# Nanobody design against a YlxM family DNA-binding protein

The target is a YlxM family DNA-binding protein from Kallipyga.

Target sequence: MDPKIEIGLLLSAYGSLLTDNQEDLMEAYYFNDLSLQEIADNAGISKQAVSDQVRKARTKLRKMEDKVHHVEMVLACQSVIEDLDRTVNELDPENSGRIKALINQLNTILFKERREG

Starting nanobody, numbered sequentially rather than by an antibody scheme: QVQLQESGGGLVQAGGSLRLSCAASGRKLYRKVIGWFRQAPGKEREFVAAIIMLDGRTKYVDSVKGRFTISRDNSKNTVYLEMNSLKPEDTAVYYCGAIAGFNNVNLPAENFDYWGQGTQVTVSS

Structure prediction before any mutation:
Amino acid sequence: MDPKIEIGLLLSAYGSLLTDNQEDLMEAYYFNDLSLQEIADNAGISKQAVSDQVRKARTKLRKMEDKVHHVEMVLACQSVIEDLDRTVNELDPENSGRIKALINQLNTILFKERREG
Amino acid sequence: QVQLQESGGGLVQAGGSLRLSCAASGRKLYRKVIGWFRQAPGKEREFVAAIIMLDGRTKYVDSVKGRFTISRDNSKNTVYLEMNSLKPEDTAVYYCGAIAGFNNVNLPAENFDYWGQGTQVTVSS
């Protein structure tokens, strides 16, 4: 799995358990295409301090997943939902509207973040 | 918590091109799905295209496939819609919308939590 995708999945599941600063550094490094030096310059701290915080946050996220297995479960559910959607379209594409609505509800339950703010 | 601002609309002749921009601000934008919708007078808001900010996967409505391209620039937190081979039926107000979530581009408009103000695209024949 692409490390950026792995970290993004872990942040979506567990990012609220990090400090805001830790999450901001992770977003800058993994998703905004900033180097450790650019992040350090922007934050007014050393490159080593940024590197240490990124490493600590990554380790914490991985430890949480090792205990909870939430990302593993969501990915397994996603695979089943994709197979279900494909099967419905193969069997009866015109008369499956109710089943497709239930599939959309499952996608919303699994992937939409419910707490904004 | 998320703010969206569309730009780039205007008047163009059929066959022409426009590039729309959706500038997003807010935290945790990498967790969002950002999409373009359009609404012609007297019609319901219609899905056009969406992109998953985390991994860049895209989806398009069939009527724009091959003509429109959605893309992102993570460093600017901006999503673009490149519209080529424009037709009069593409005339609409184009809205940028966002929903918190990843790995899902198959959500209807009613599930989107944040909307921009819209930008007018007019394609003359």
């Amino acid at each position: 799995m692409d490390p950026k995708i792995e970290i993004g999945l872990l942040l979506s599941a567990y990012g609220s358990l990090l400090t805001d600063n830790q999450e901001d550094l992770m977003e800058a490094y993994y998703f905004n295409d900033l180097s450790l030096q650019e992040i350090a310059d922007n934050a007014g701290i050393s490159k080593q301090a940024v590197s240490d915080q990124v490493r600590k946050a990554r380790t914490k996220l991985r430890k949480m997943e090792d205990k909870v297995h939430h990302v593993e479960m969501v990915l397994a559910c996603q695979s089943v939902i994709e197979d279900l959607d494909r099967t419905v379209n193969e069997l009866d594409p015109e008369n499956s509207g109710r089943i497709k609505a239930l599939i959309n509800q499952l996608n919303t339950i699994l992937f939409k973040e419910r707490r904004e703010g | 918590q998320v703010q969206l601002q569309e730009s780039g609309g205007g008047l163009v002749q059929a066959g022409g091109s426009l590039r729309l921009s959706c500038a997003a601000s807010g935290r945790k934008l990498y967790r969002k799905v950002i999409g373009w919708f359009r609404q012609a007078p007297g019609k319901e808001r219609e899905f056009v295209a969406a992109i998953i900010m985390l991994d860049g996967r895209t989806k398009y409505v069939d009527s724009v496939k091959g003509r429109f391209t959605i893309s992102r620039d993570n460093s600017k937190n901006t999503v673009y819609l490149e519209m080529n081979s424009l037709k009069p039926e593409d005339t609409a107000v184009y809205y940028c919308g966002a929903i918190a979530g990843f790995n899902n581009v198959n959500l209807p408009a009613e599930n989107f939590d944040y909307w921009g103000q819209g930008t007018q695209v007019t394609v003359s024949s």

All structures and outcomes here are computed predictions of the interface, and none has been checked by experiment.

## CDR1 and CDR3

The first step puts valine in place of the binder's Arg31, in CDR1. The variant scores far below the starting design, which remains the reference, the best design so far and the basis for the next mutation. Arg31 forms salt bridges with target Glu23 and Glu113, donates a hydrogen bond to the backbone of Leu11 and rests against Ser12. With valine, no reliable complex is predicted, probably because a short, uncharged side chain cannot connect these acidic groups.

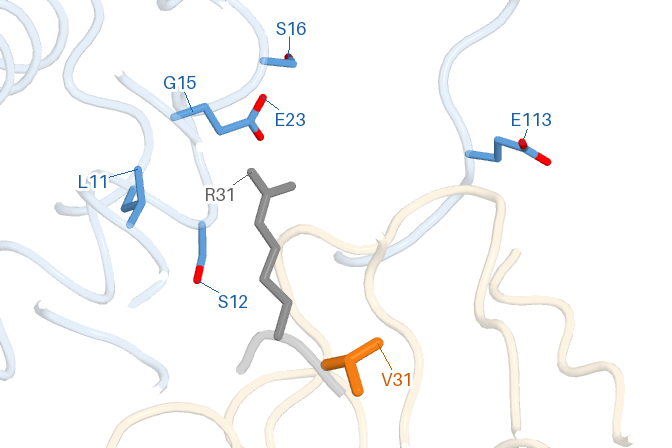
Valine in place of Arg31, with the old side chain gray, the new one orange and target residues, including Leu11, Ser12, Glu23 and Glu113, blue. These views use one predicted model apiece and draw its polar contacts as dashes; the text counts only contacts that most of the models share.

Proline in place of Ile99, in CDR3, has a negative predicted effect and is discarded. Isoleucine lies against target Lys112, whereas the proline variant cannot be placed with confidence. Proline restricts the backbone and lacks an amide hydrogen, so it may distort the base of the loop.

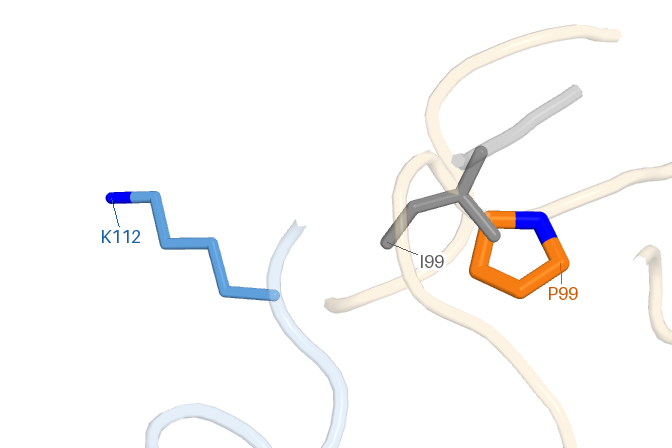
Proline in place of Ile99, shown with target Lys112.

The next step combines isoleucine in place of Tyr30 (CDR1) with valine in place of Phe102 (CDR3). The result is far inferior by the score, and the reference stands. Tyr30 contacts target Gly8, Leu11, Glu27 and Phe31, while Phe102 covers target Leu9, Ser12 and Phe111. The variant has no dependable binding geometry. Smaller, branched side chains probably cannot fill the space of the rings, although the two effects cannot be separated.

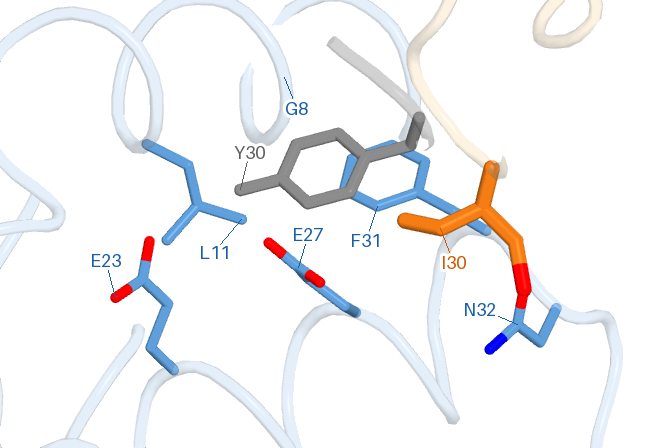
Isoleucine in place of Tyr30, with target Gly8, Leu11, Glu27 and Phe31.

Glutamine in place of the binder's Asn104 and aspartate in place of Tyr114, both in CDR3, give a better predicted binder, which becomes the reference. The asparagine only grazes target Asn107 and Phe111, but glutamine, one methylene longer, hydrogen-bonds to Asn107. Position 114 has no persistent contact in either form. Elsewhere, binder Arg27 and Lys32 gain salt bridges to target Glu23 and Glu113, respectively, while binder Ala100 loses its backbone hydrogen bond to Glu113. Neither mutation can be credited alone.

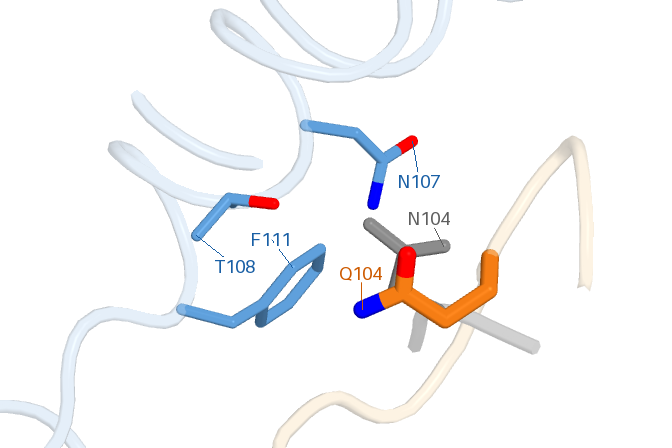
Glutamine in place of binder Asn104, with target Asn107, Thr108 and Phe111.

With glutamine in place of Tyr30, the nanobody is predicted to bind more weakly, so tyrosine stays. Glutamine hydrogen-bonds to target Glu27 and still touches Phe31, but gives up Gly8 and Leu11. This single mutation suggests that the breadth of the ring is worth more here than the added polar bond.

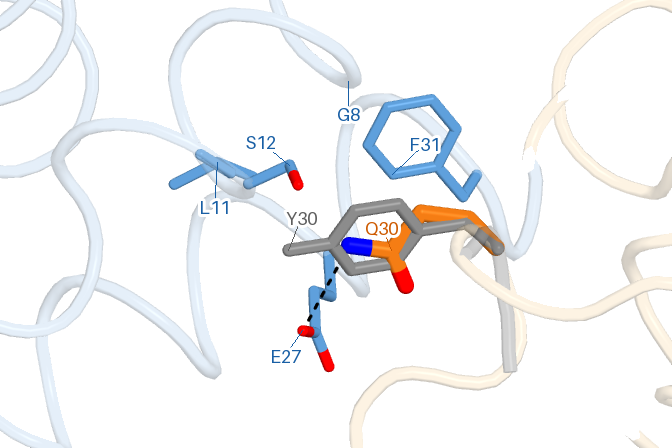
Glutamine in place of Tyr30, with target Gly8, Leu11, Glu27 and Phe31.

Arginine in place of Lys28, in CDR1, scores above the reference and is carried forward. At this stage the lysine contributes only a hydrogen bond from its backbone to target Glu27. Arginine keeps that bond and adds a salt bridge to target Glu23, plausibly because its longer side chain reaches the carboxylate more easily. The gain comes even though binder Gln104 loses its bond to target Asn107.

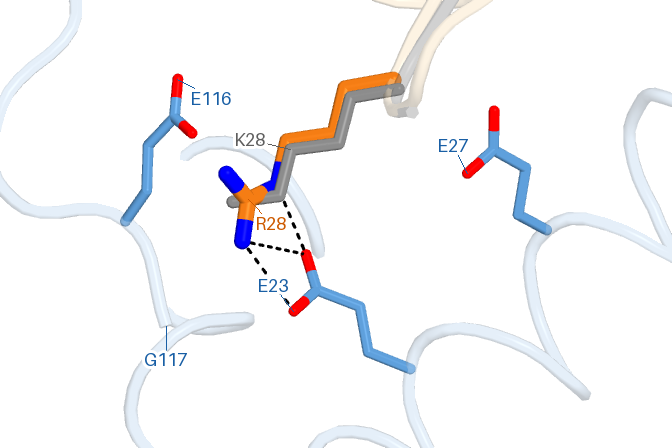
Arginine in place of Lys28, with target Glu23, Glu27 and Glu116.

## CDR2 and the nonpolar contacts

Leucine in place of Met53, in CDR2, is superior by the score and enters the reference. Methionine makes no lasting contact, whereas leucine settles against target Phe31. Binder Leu29 also meets this ring as binder Leu54 leaves it, and Tyr30 gains a hydrogen bond to target Glu23. The less flexible leucine may offer the ring a better-defined nonpolar surface.

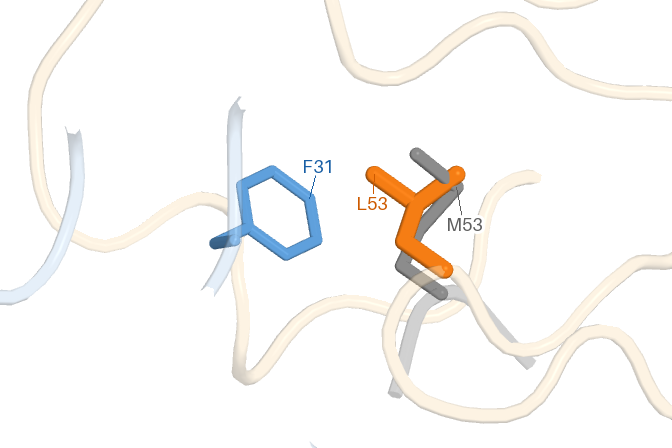
Leucine in place of Met53, shown with target Phe31.

Histidine in place of the neighbouring Leu54 has a large negative predicted effect and is not kept. Leucine fits against target Ile5, Gly8 and Leu9, where the glycine leaves room on the helix surface. Histidine abandons this patch for target Phe31. Its flat, polar ring appears to be a poor substitute for an aliphatic group at this site.

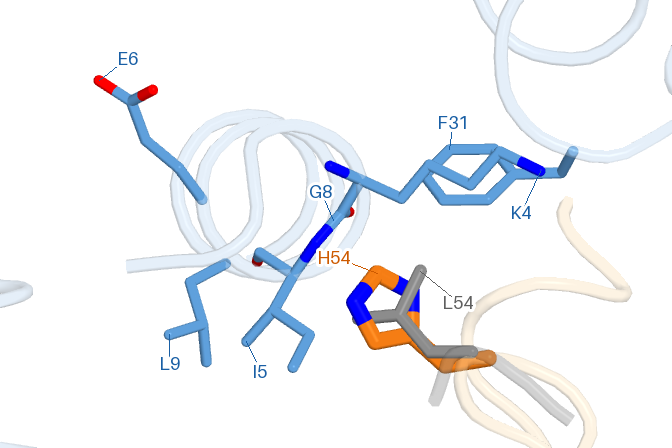
Histidine in place of Leu54, with target Ile5, Gly8, Leu9 and Phe31.

The following step puts methionine in place of Leu53, tyrosine in place of Phe102 and glycine in place of Asn106, in CDR3. This is a poorer predicted binder, and the reference is unchanged. Methionine loses target Phe31, tyrosine keeps target Leu9 and Phe111 but not Ser12, and glycine forfeits a hydrogen bond to target Asn104. Undoing the favorable leucine at position 53 probably contributes, but the combination leaves each mutation's share unknown.

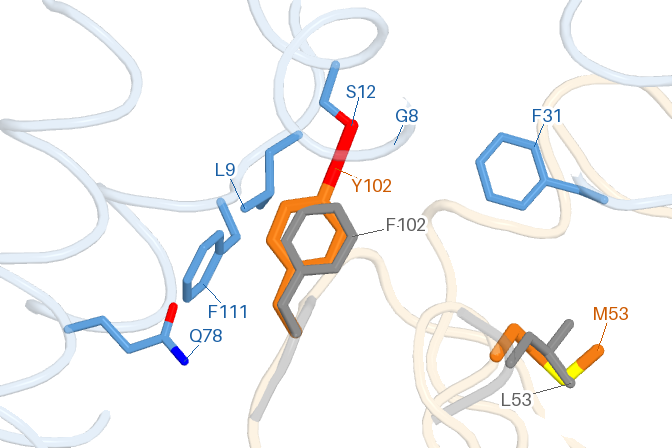
Tyrosine in place of Phe102 and methionine in place of Leu53, with target Leu9, Ser12, Phe31 and Phe111.

## CDR1 along the acidic helix

Lysine in place of Arg27 scores about level with the reference, which keeps its arginine. Arg27 forms salt bridges with target Glu23 and Asp24, while lysine merely brushes Asp24 and Glu27. Binder Arg31 gains a hydrogen bond to the backbone of target Phe111, which may compensate, but the contacts do not clearly explain why losing the bridges costs so little.

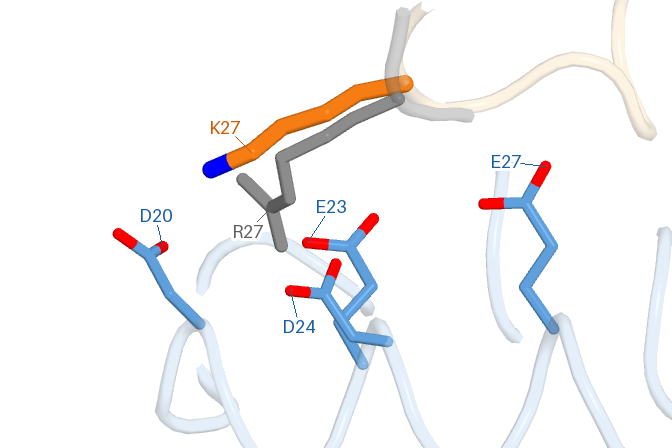
Lysine in place of Arg27, with target Asp20, Glu23, Asp24 and Glu27.

Next come phenylalanine in place of Leu29, asparagine in place of Tyr30 and arginine in place of Phe102. The variant is predicted to bind far more weakly and is set aside. In the reference, Leu29 touches target Phe31, Tyr30 spans both the Leu11 and Glu27 regions of the target, and Phe102 sits against target Leu9, Ser12 and Phe111. No convincing complex emerges after the mutations. Shrinking residue 30 and bringing a charge to a largely nonpolar patch are both plausible causes.

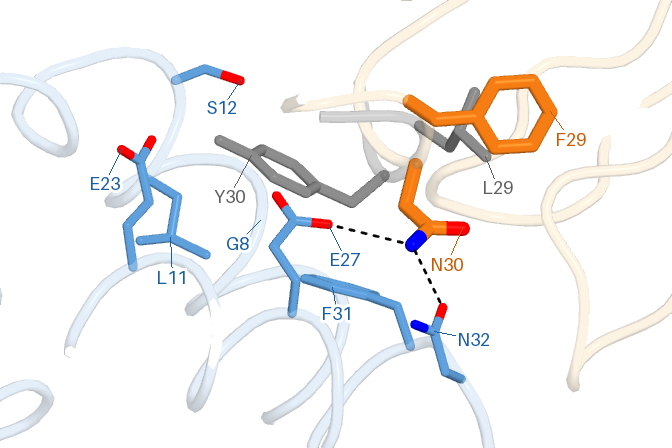
Asparagine in place of Tyr30 and phenylalanine in place of Leu29, with target Leu11, Glu23, Glu27 and Phe31.

## CDR3 and CDR2 across the target helices

Glycine in place of Asn106, now on its own, has a positive predicted effect and is adopted. Asparagine lies against target Asn104 and hydrogen-bonds to it, while glycine hardly reaches it. However, the backbone of binder Val105 gains a hydrogen bond to target Asn107, perhaps because glycine lets the loop adjust. The earlier loss with this glycine therefore more likely arose from the accompanying Met53 or Tyr102.

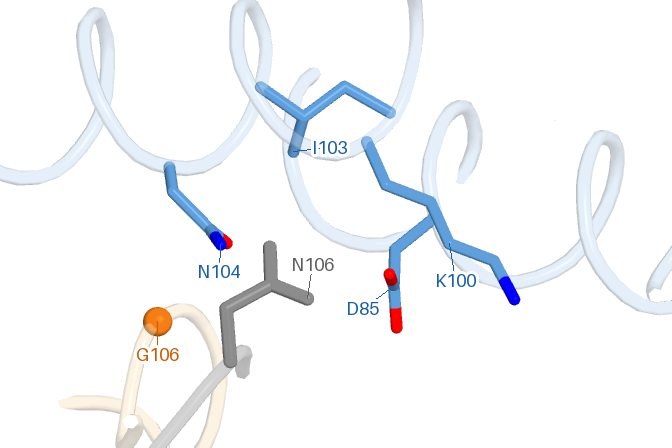
Glycine in place of Asn106, with target Asp85, Lys100, Ile103 and Asn104.

Another CDR3 step puts asparagine in place of Ala100, leucine in place of Gln104 and asparagine in place of Gly106. It scores above the reference, and all three mutations are carried forward. Ala100 only skims the target, whereas Asn100 rests on target Phe111 and hydrogen-bonds to its backbone. Binder position 104 has no steady contact before or after. The restored Asn106 recovers its bond to target Asn104, and the Val105 backbone bond disappears. Asn100 offers the most visible explanation, but it is not tested alone, and an indirect effect of Leu104 remains possible.

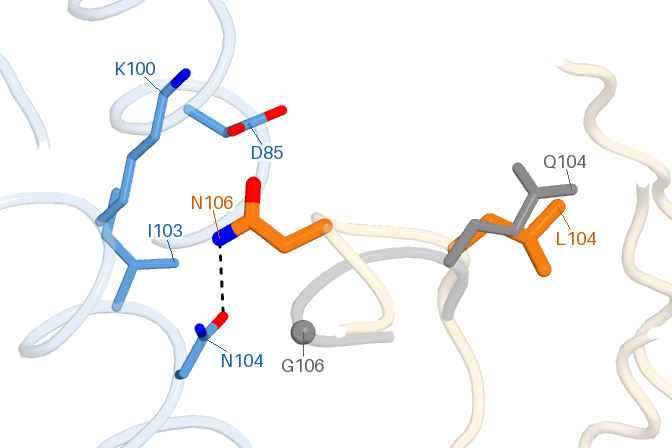
Asparagine in place of Gly106 and leucine in place of Gln104, with target Asp85, Lys100, Ile103 and Asn104.

Serine in place of Leu54 is far inferior by the score, so leucine remains. The small, polar serine makes only glancing contact with target Ile5 and Phe31, giving up leucine's fit against Ile5, Gly8 and Leu9. Binder Phe102 also trades target Leu75 and Gln78 for Gly8 and Ser12. Together with the histidine result, this suggests that position 54 needs nonpolar bulk.

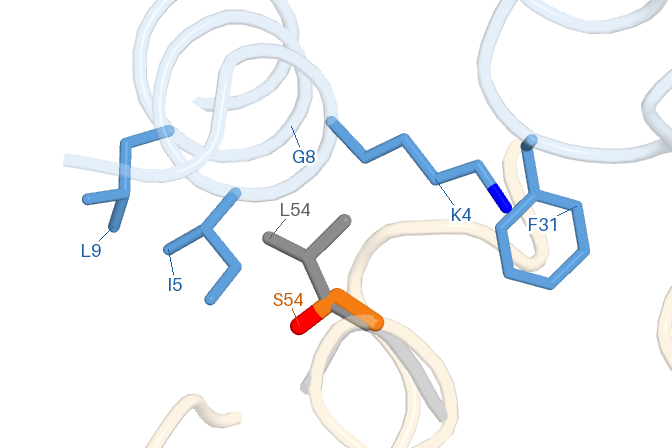
Serine in place of Leu54, with target Ile5, Gly8, Leu9 and Phe31.

Tyrosine in place of Leu29, leucine in place of Phe102 and tryptophan in place of Asn106 together score below the reference and are dropped. Tyr29 preserves the contacts with target Glu27 and Phe31. Leu102 keeps target Leu9 and Phe111 but loses Leu75 and Gln78. Trp106 spreads over target Lys100, Ala101 and Asn104 without asparagine's hydrogen bond. The shorter reach at 102 or the lost bond at 106 could account for the decline.

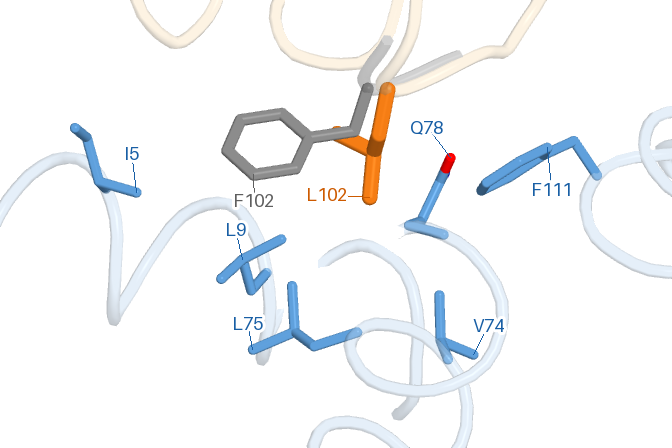
Leucine in place of Phe102, with target Leu9, Leu75, Gln78 and Phe111.

## The whole interface

The best design overall is the last reference: QVQLQESGGGLVQAGGSLRLSCAASGRRLYRKVIGWFRQAPGKEREFVAAIILLDGRTKYVDSVKGRFTISRDNSKNTVYLEMNSLKPEDTAVYYCGAINGFNLVNLPAENFDDWGQGTQVTVSS

It carries arginine in place of Lys28, leucine in place of Met53, asparagine in place of Ala100, leucine in place of Asn104 and aspartate in place of Tyr114. It scores far above the starting nanobody, and its interface is predicted with confidence.

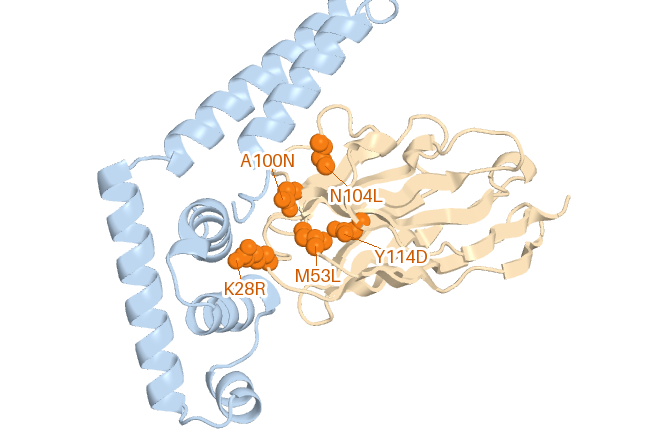
The final complex, with the target pale blue, the binder pale orange and side chains that differ from the start as orange spheres.

Against this target, the predictions favor a positively charged CDR1 facing target Asp20, Glu23, Asp24 and Glu113. Arginine is preferred to lysine at binder position 28 and strongly preferred to valine at 31, while 27 accepts either basic residue. They also favor broad coverage of the target surface formed by Ile5, Gly8, Leu9, Leu11 and Phe31, supplied by tyrosine at 30 and leucines at 53 and 54.

In CDR3, the favored design has Phe102 reaching target Leu9, Leu75, Gln78 and Phe111, with asparagines at 100, 103 and 106 providing hydrogen bonds, although glycine also serves at 106. Every variant lacking Phe102 scores lower, but each carries other mutations too. The predictions argue against proline at 99, glutamine at 30 and, most strongly, a short nonpolar residue at 31 or a polar one at 54.